# Side-chain replacements in a nanobody against NrdH-redoxin

The target was NrdH-redoxin from an Acidimicrobiaceae bacterium: MSDAVHVYWRPGCPFCPILRRGLEKRGIATIEHDIWSDEEAAEVVRSFARGNETVPTVVIGDVGFVNPTAGAIEQYLRDHAPNLFLDT

The starting design was a nanobody: EVQLQASGGGLVQAGGSLRLSCAASGSIFRILSMAWYRQSPGKERELVAKSDDGGLTYADSVKGRFTISNDAAKNTVDLQMNSLKPEDTAVYYCNAHVLTLYRGTPIVARVWGQGTQVTVSS

Modelled complex:
Amino acid sequence: MSDAVHVYWRPGCPFCPILRRGLEKRGIATIEHDIWSDEEAAEVVRSFARGNETVPTVVIGDVGFVNPTAGAIEQYLRDHAPNLFLDT
Amino acid sequence: EVQLQASGGGLVQAGGSLRLSCAASGSIFRILSMAWYRQSPGKERELVAKSDDGGLTYADSVKGRFTISNDAAKNTVDLQMNSLKPEDTAVYYCNAHVLTLYRGTPIVARVWGQGTQVTVSS
Repeated sequence: MSDAVHVYWRPGCPFCPILRRGLEKRGIATIEHDIWSDEEAAEVVRSFARGNETVPTVVIGDVGFVNPTAGAIEQYLRDHAPNLFLDT
Repeated sequence: EVQLQASGGGLVQAGGSLRLSCAASGSIFRILSMAWYRQSPGKERELVAKSDDGGLTYADSVKGRFTISNDAAKNTVDLQMNSLKPEDTAVYYCNAHVLTLYRGTPIVARVWGQGTQVTVSS
């Protein structure tokens, strides 16, 4: 699993656009996975979300965040992988 | 930080039995799943058995011979391996998804233990 910020979402998820906008404001590059169209992505979410397909879920390496704030993701990245920011 | 320690491997004759144990320690709020994988030389790591809230899962090659069991009081998962075959020879790894905290935020950590060698002689 790469060090990239993987964001798992689905159509109609009310919290997913909020997280996406928060990550964008913080300059955090993401790889996004629609779990309704990608069964492998759904399986990843279930492994981190107690068997449920709870979204948004963020996975970075071996760590999963279920329904996190963008601030929590930013803090984690500043501590562990600051190269994942989209700074210019 | 969460750590897994696997033990119980060794050398056994075909038809014999071994019991592997995996103990989780560290900052654990809840263990969401525990699993055993194995890897033979030149092959990819494969799932052997898993225990989670959805129940138990076994690879087809071990069904009826291996049994996974939990001891929540000790934070351990065991793999009882009966009717062992030379094809079961591998390094066995335990794996867990663990709910813990990072700077006050709940996270799920995927953690691997060190491997334990199982060798089944013909």

The site comprised a target strand (Val63 to Phe65), the loop before it (Gly61, Asp62), a helix end and loop (Ser47 to Arg50), and a helical face bearing Gln75, Tyr76, Asp79 and His80. The binder met it mainly through CDR3, with CDR1 near Arg50. Residues are numbered sequentially along each chain, without an antibody numbering scheme.

All structures and binding effects described here were computed, and none was measured. Each candidate was made from, and compared with, the baseline, the best design up to that point.

## 1. Tyr102→Asn

Binder Tyr102 lay against the target's Tyr76, Asp79 and His80, hydrogen bonding to the last two. Predicted affinity fell, and the candidate could not be placed reliably. Asparagine can form hydrogen bonds, but probably lacked the ring's reach and surface.

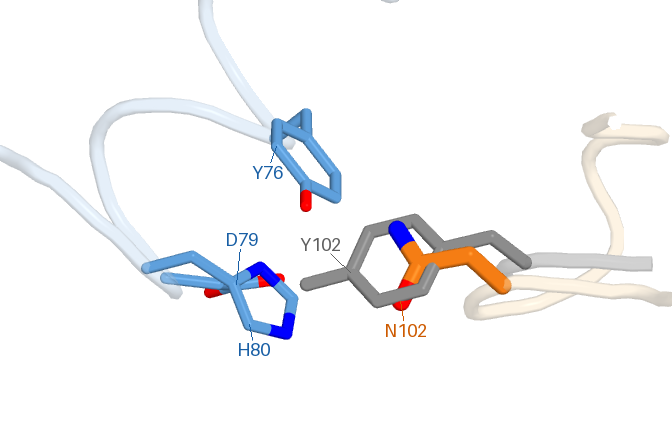
Tyr102→Asn beside target Tyr76, Asp79 and His80, with the old side chain gray, the new one orange and target residues blue. Throughout, dashed lines are the polar contacts of just the one model drawn; the text follows the consensus of the predictions, so the two can differ.

## 2. Arg103→Pro

Binder Arg103 touched target Gln75 and formed a salt bridge with Asp79. Predicted affinity was essentially unchanged. Proline made no lasting contact, but binder Thr105 now reached target Phe65 and Ala72, perhaps compensating. The starting design remained the baseline.

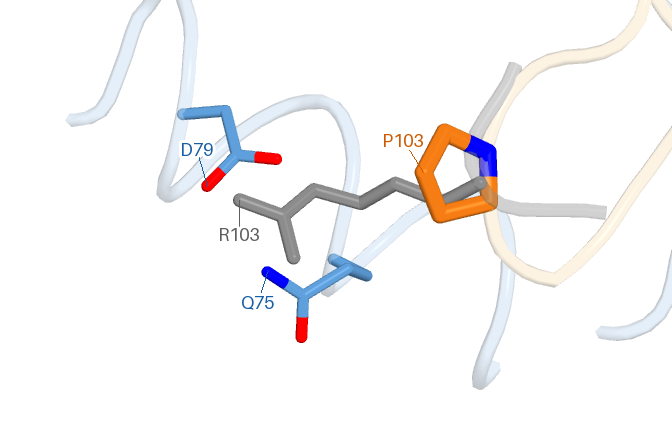
Arg103→Pro near target Gln75 and Asp79.

## 3. Val108→Leu

Binder Val108 rested on target Phe48, its backbone hydrogen bonded to that of Gly64. The replacement brought a large predicted loss and an uncertain binding position. Leucine is longer and lacks valine's strand-favoring β-branch, so it may have disturbed the backbone pairing.

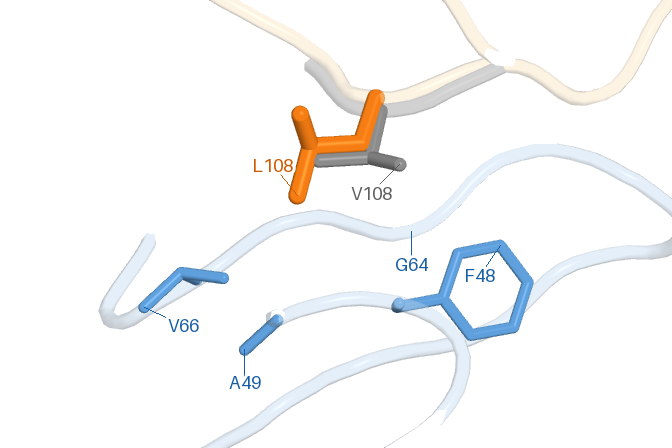
Val108→Leu among target Phe48, Ala49, Gly64 and Val66.

## 4. Arg30→Trp + His97→Ser

Binder Arg30 sat near the like charge of target Arg50, while His97 contacted Ser47 and Phe48. The modelled interaction weakened, with no dependable geometry. Losing the histidine ring may have outweighed any relief of repulsion, although the bulky tryptophan could also have been responsible.

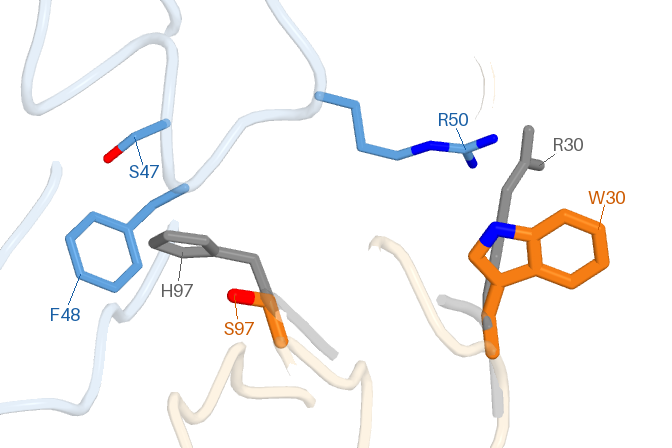
Arg30→Trp + His97→Ser near target Ser47, Phe48 and Arg50.

## 5. Tyr102→Met + Arg103→Met + Arg110→Phe

Binder Tyr102 and Arg103 both engaged target Asp79. Arg110 leaned on Phe48 and held Asp62 through a salt bridge and a backbone hydrogen bond. Predicted affinity fell sharply, leaving the complex ill defined. Nonpolar side chains probably suited the two aspartates poorly, though no single replacement could be blamed.

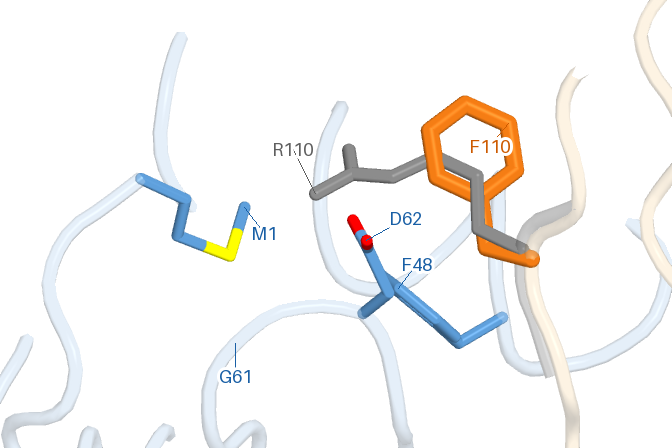
Arg110→Phe, overlaid on the baseline pose, near target Met1, Phe48, Gly61 and Asp62.

## 6. His97→Leu

The binder's His97 ring lay against target Ser47 and Phe48. Leucine gave a predicted loss, and no trustworthy arrangement emerged. Hydrophobicity alone seemed insufficient beside Phe48, where a flat ring may fit better.

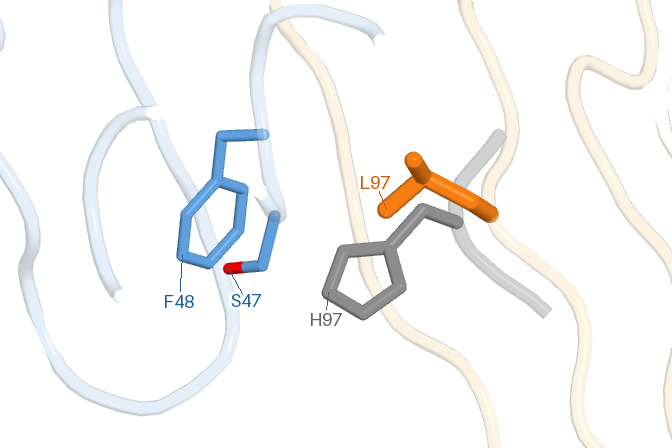
His97→Leu beside target Ser47 and Phe48.

## 7. His97→Phe + Ile107→Leu

Binder His97 touched target Ser47 and Phe48, and Ile107 covered Val63 and Phe65. Predicted affinity rose, and this candidate became the baseline. Phe97 kept the histidine's partners, Leu107 additionally reached Tyr76, and binder Thr105 met Phe65. A retained ring and broader hydrophobic contact plausibly helped, but this candidate could not separate them.

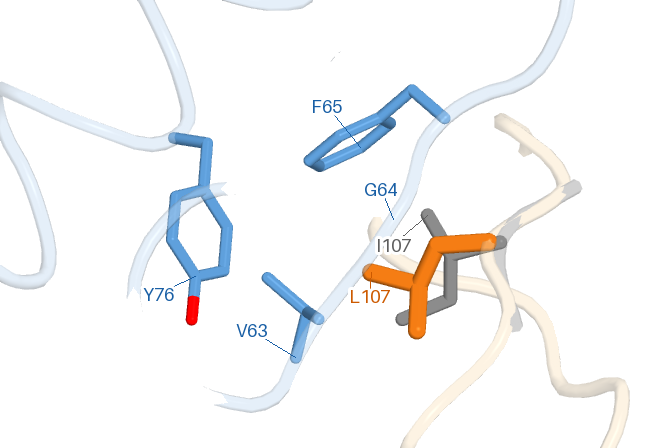
Ile107→Leu against target Val63, Gly64, Phe65 and Tyr76.

## 8. Leu32→Asp

Leu32, in the binder's CDR1, lay against target Arg50. The modelled interaction grew stronger, and Asp32 was carried forward. It kept the contact and added a salt bridge to Arg50, while binder Thr105 gained Ala72. Charge complementarity was the likely reason.

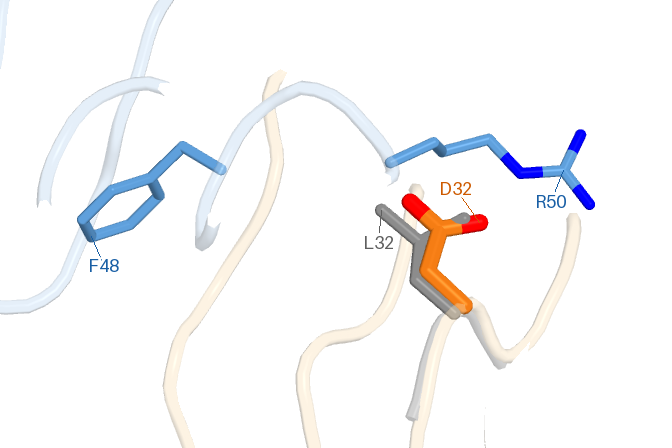
Leu32→Asp near target Phe48 and Arg50.

## 9. Leu107→Ile

Binder Leu107 spanned target Val63, Phe65 and Tyr76. Restoring isoleucine lowered predicted affinity. It kept Val63 and Phe65 but missed Tyr76, suggesting that leucine's reach had contributed to the predicted gain of candidate 7.

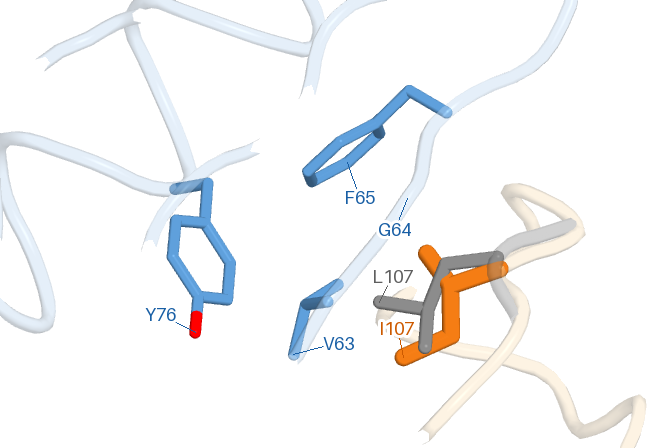
Leu107→Ile against target Val63, Gly64, Phe65 and Tyr76.

## 10. Leu107→Ile + Val108→Thr

Binder Leu107 contacted target Val63, Phe65 and Tyr76, and Val108 met Phe48 and the Gly64 backbone. The predicted loss was large, and the binder's placement was unresolved. Since Ile107 alone had cost less, threonine probably added to the damage by bringing a hydroxyl to the nonpolar Phe48 ring.

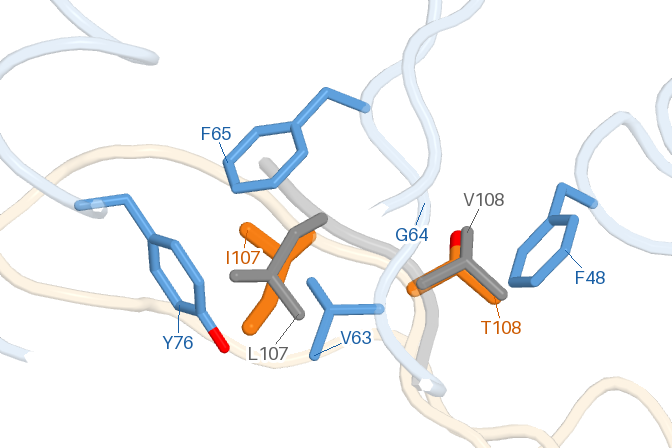
Leu107→Ile + Val108→Thr near target Phe48, Val63, Gly64, Phe65 and Tyr76.

## 11. Val108→Ala

Binder Val108 sat on target Phe48, beside Gly64. With alanine, the modelled interaction became much weaker and no settled complex appeared. A lone methyl group probably left Phe48 poorly covered. As larger and more polar residues had also fared badly, the position seemed to need valine's particular shape and character.

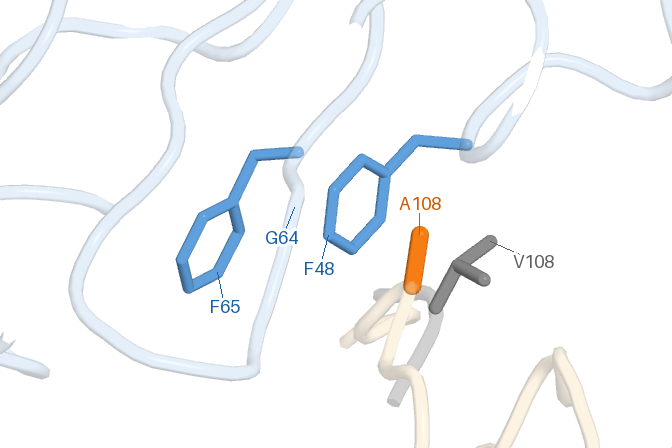
Val108→Ala, overlaid on the baseline pose, near target Phe48, Gly64 and Phe65.

## 12. Val108→Thr + Ala109→Ile

Binder Val108 engaged target Phe48 and Gly64, whereas Ala109 only grazed Asp62 and Val63. Predicted affinity fell. Thr108 preserved both valine interactions and Ile109 just brushed Asp62, so the contacts did not explain the decline. Threonine's polarity was again a possible cause.

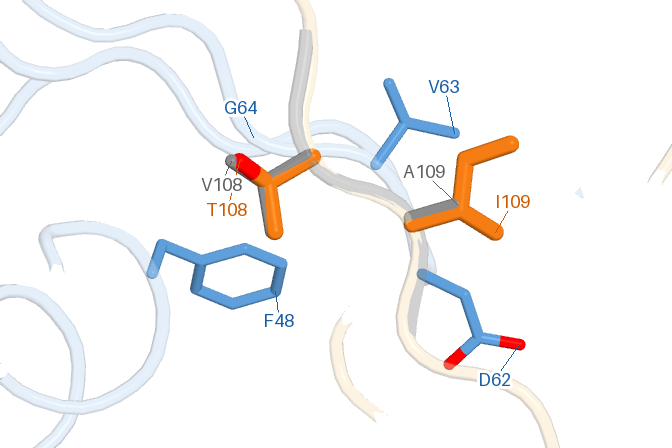
Val108→Thr + Ala109→Ile near target Phe48, Asp62, Val63 and Gly64.

## 13. Phe97→Ser + Thr105→Asp

Binder Phe97 covered target Ser47 and Phe48, and Thr105 touched Phe65 and Ala72. A large predicted loss followed. Ser97 scarcely reached Ser47, Asp105 kept only Ala72, and the salt bridge from binder Arg110 to Asp62 disappeared. Uncovering both target phenylalanines and bringing charge near a nonpolar patch could each have contributed.

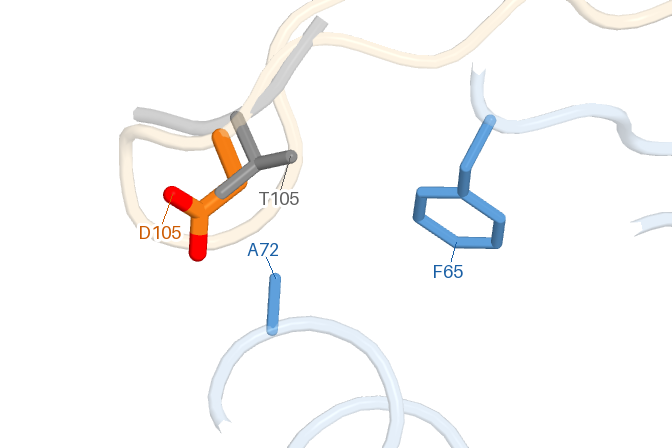
Thr105→Asp near target Phe65 and Ala72.

## 14. Phe97→Ala + Arg103→Pro + Arg110→Lys

Binder Phe97 contacted target Ser47 and Phe48, Arg103 met Gln75 and Asp79, and Arg110 met Phe48 and Asp62. The modelled interaction weakened. Ala97 only skimmed Ser47, and Pro103 had no consistent partner. Lys110 kept Phe48 and the backbone bond to Asp62, but traded the salt bridge for a hydrogen bond to Ser47. Because Pro103 had earlier been neutral, positions 97 and 110 were the likelier causes.

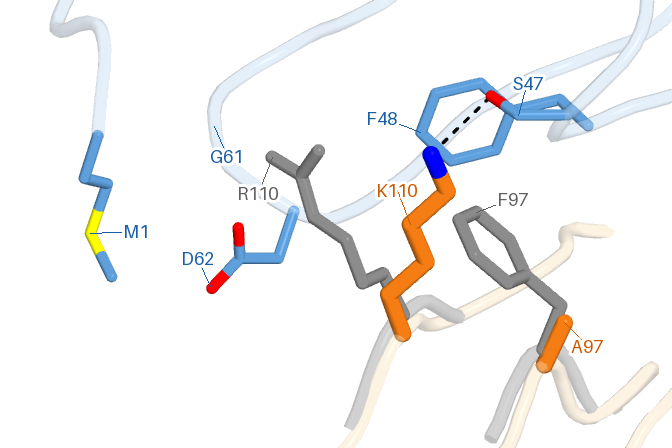
Phe97→Ala + Arg110→Lys near target Met1, Ser47, Phe48, Gly61 and Asp62.

## 15. Arg103→Lys

Binder Arg103 lay on target Gln75 and paired with Asp79. Predicted affinity held about level, and the baseline kept its arginine. Lysine reproduced both interactions, consistent with a tolerant position.

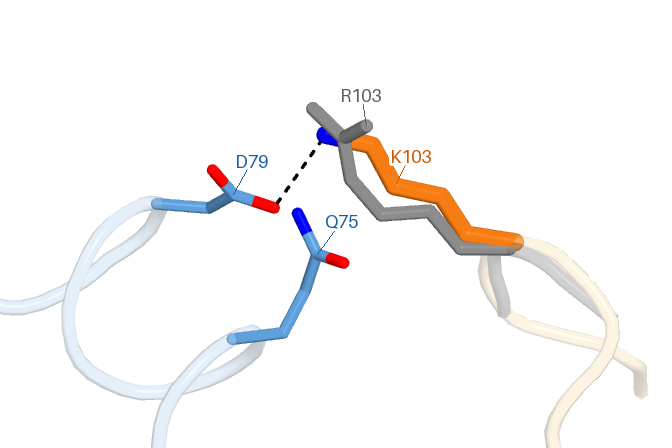
Arg103→Lys near target Gln75 and Asp79.

## 16. Phe97→Thr + Pro106→Met + Arg110→Tyr

Binder Phe97 and Arg110 shared target Phe48, also contacting Ser47 and Asp62 respectively, while Pro106 made glancing contact with Phe65. Predicted affinity dropped steeply, and the docking was too uncertain to interpret. Losing the ring, the proline's rigidity or the charge facing Asp62 might each have mattered.

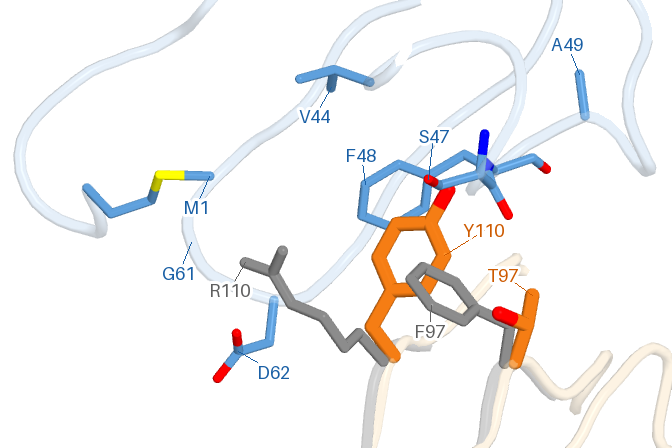
Phe97→Thr + Arg110→Tyr, overlaid on the baseline pose, near target Met1, Val44, Ser47, Phe48, Ala49, Gly61 and Asp62.

## 17. Asp32→Tyr + Leu107→Ile + Ala109→Ile

Binder Asp32 formed a salt bridge with target Arg50, Leu107 touched Val63, Phe65 and Tyr76, and Ala109 lay at the fringe of Asp62 and Val63. The result was a predicted gain, making this candidate the baseline. Tyr32 gave up the salt bridge but lay against both Arg50 and Phe48, and Ile109 settled on Val63. Ile107 lost Tyr76, and binder Thr105 left Phe65 and Ala72. Since Ile107 alone had been unfavorable, the benefit probably came from Tyr32, Ile109 or the combination.

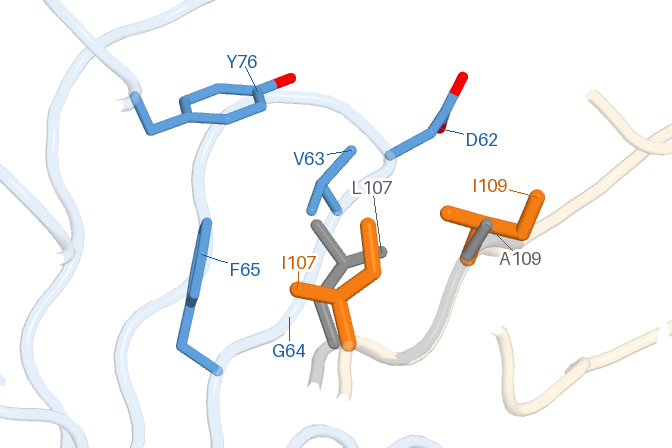
Leu107→Ile + Ala109→Ile near target Asp62, Val63, Gly64, Phe65 and Tyr76.

## The resulting design

Candidate 17 was the best overall: EVQLQASGGGLVQAGGSLRLSCAASGSIFRIYSMAWYRQSPGKERELVAKSDDGGLTYADSVKGRFTISNDAAKNTVDLQMNSLKPEDTAVYYCNAFVLTLYRGTPIVIRVWGQGTQVTVSS

It differed from the start by Leu32→Tyr + His97→Phe + Ala109→Ile and had much higher predicted affinity. In its confidently modelled interface, binder Asp53 of CDR2 formed a salt bridge with target Arg50, and Arg110 also hydrogen bonded to the Gly61 backbone.

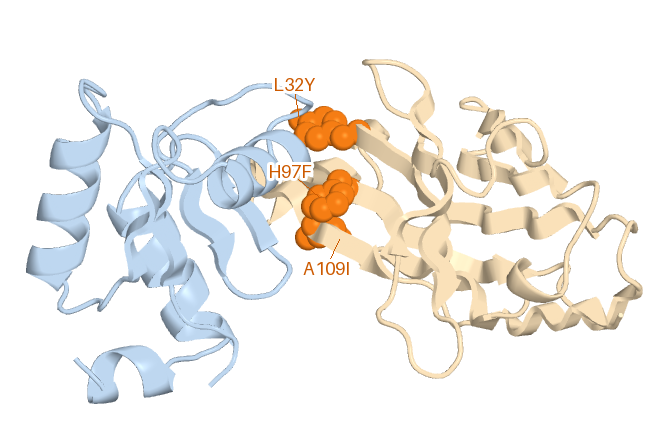
The final complex, with the target pale blue, the binder pale orange and side chains differing from the start as orange spheres.

## What the target favored

The predictions favored surrounding target Phe48 with valine at binder position 108 and an aromatic ring at 97, while pairing the CDR3 backbone with Asp62 and Gly64. Tyr102 suited the Tyr76, Asp79 and His80 face. Arg110 appeared worth keeping opposite Asp62, although it was only ever replaced alongside other residues.

Target Val63 and Phe65 suited branched hydrophobic side chains. Leucine beat isoleucine at binder position 107 in direct comparison, and isoleucine at 109 belonged to the best combination. Opposite Arg50, position 32 did well with aspartate or, within that combination, tyrosine. Position 103 accepted lysine or even proline.

The predictions argued against larger, smaller or polar replacements of binder Val108, non-aromatic residues at 97, shortening Tyr102 and, less certainly, a negative charge at 105 near target Phe65.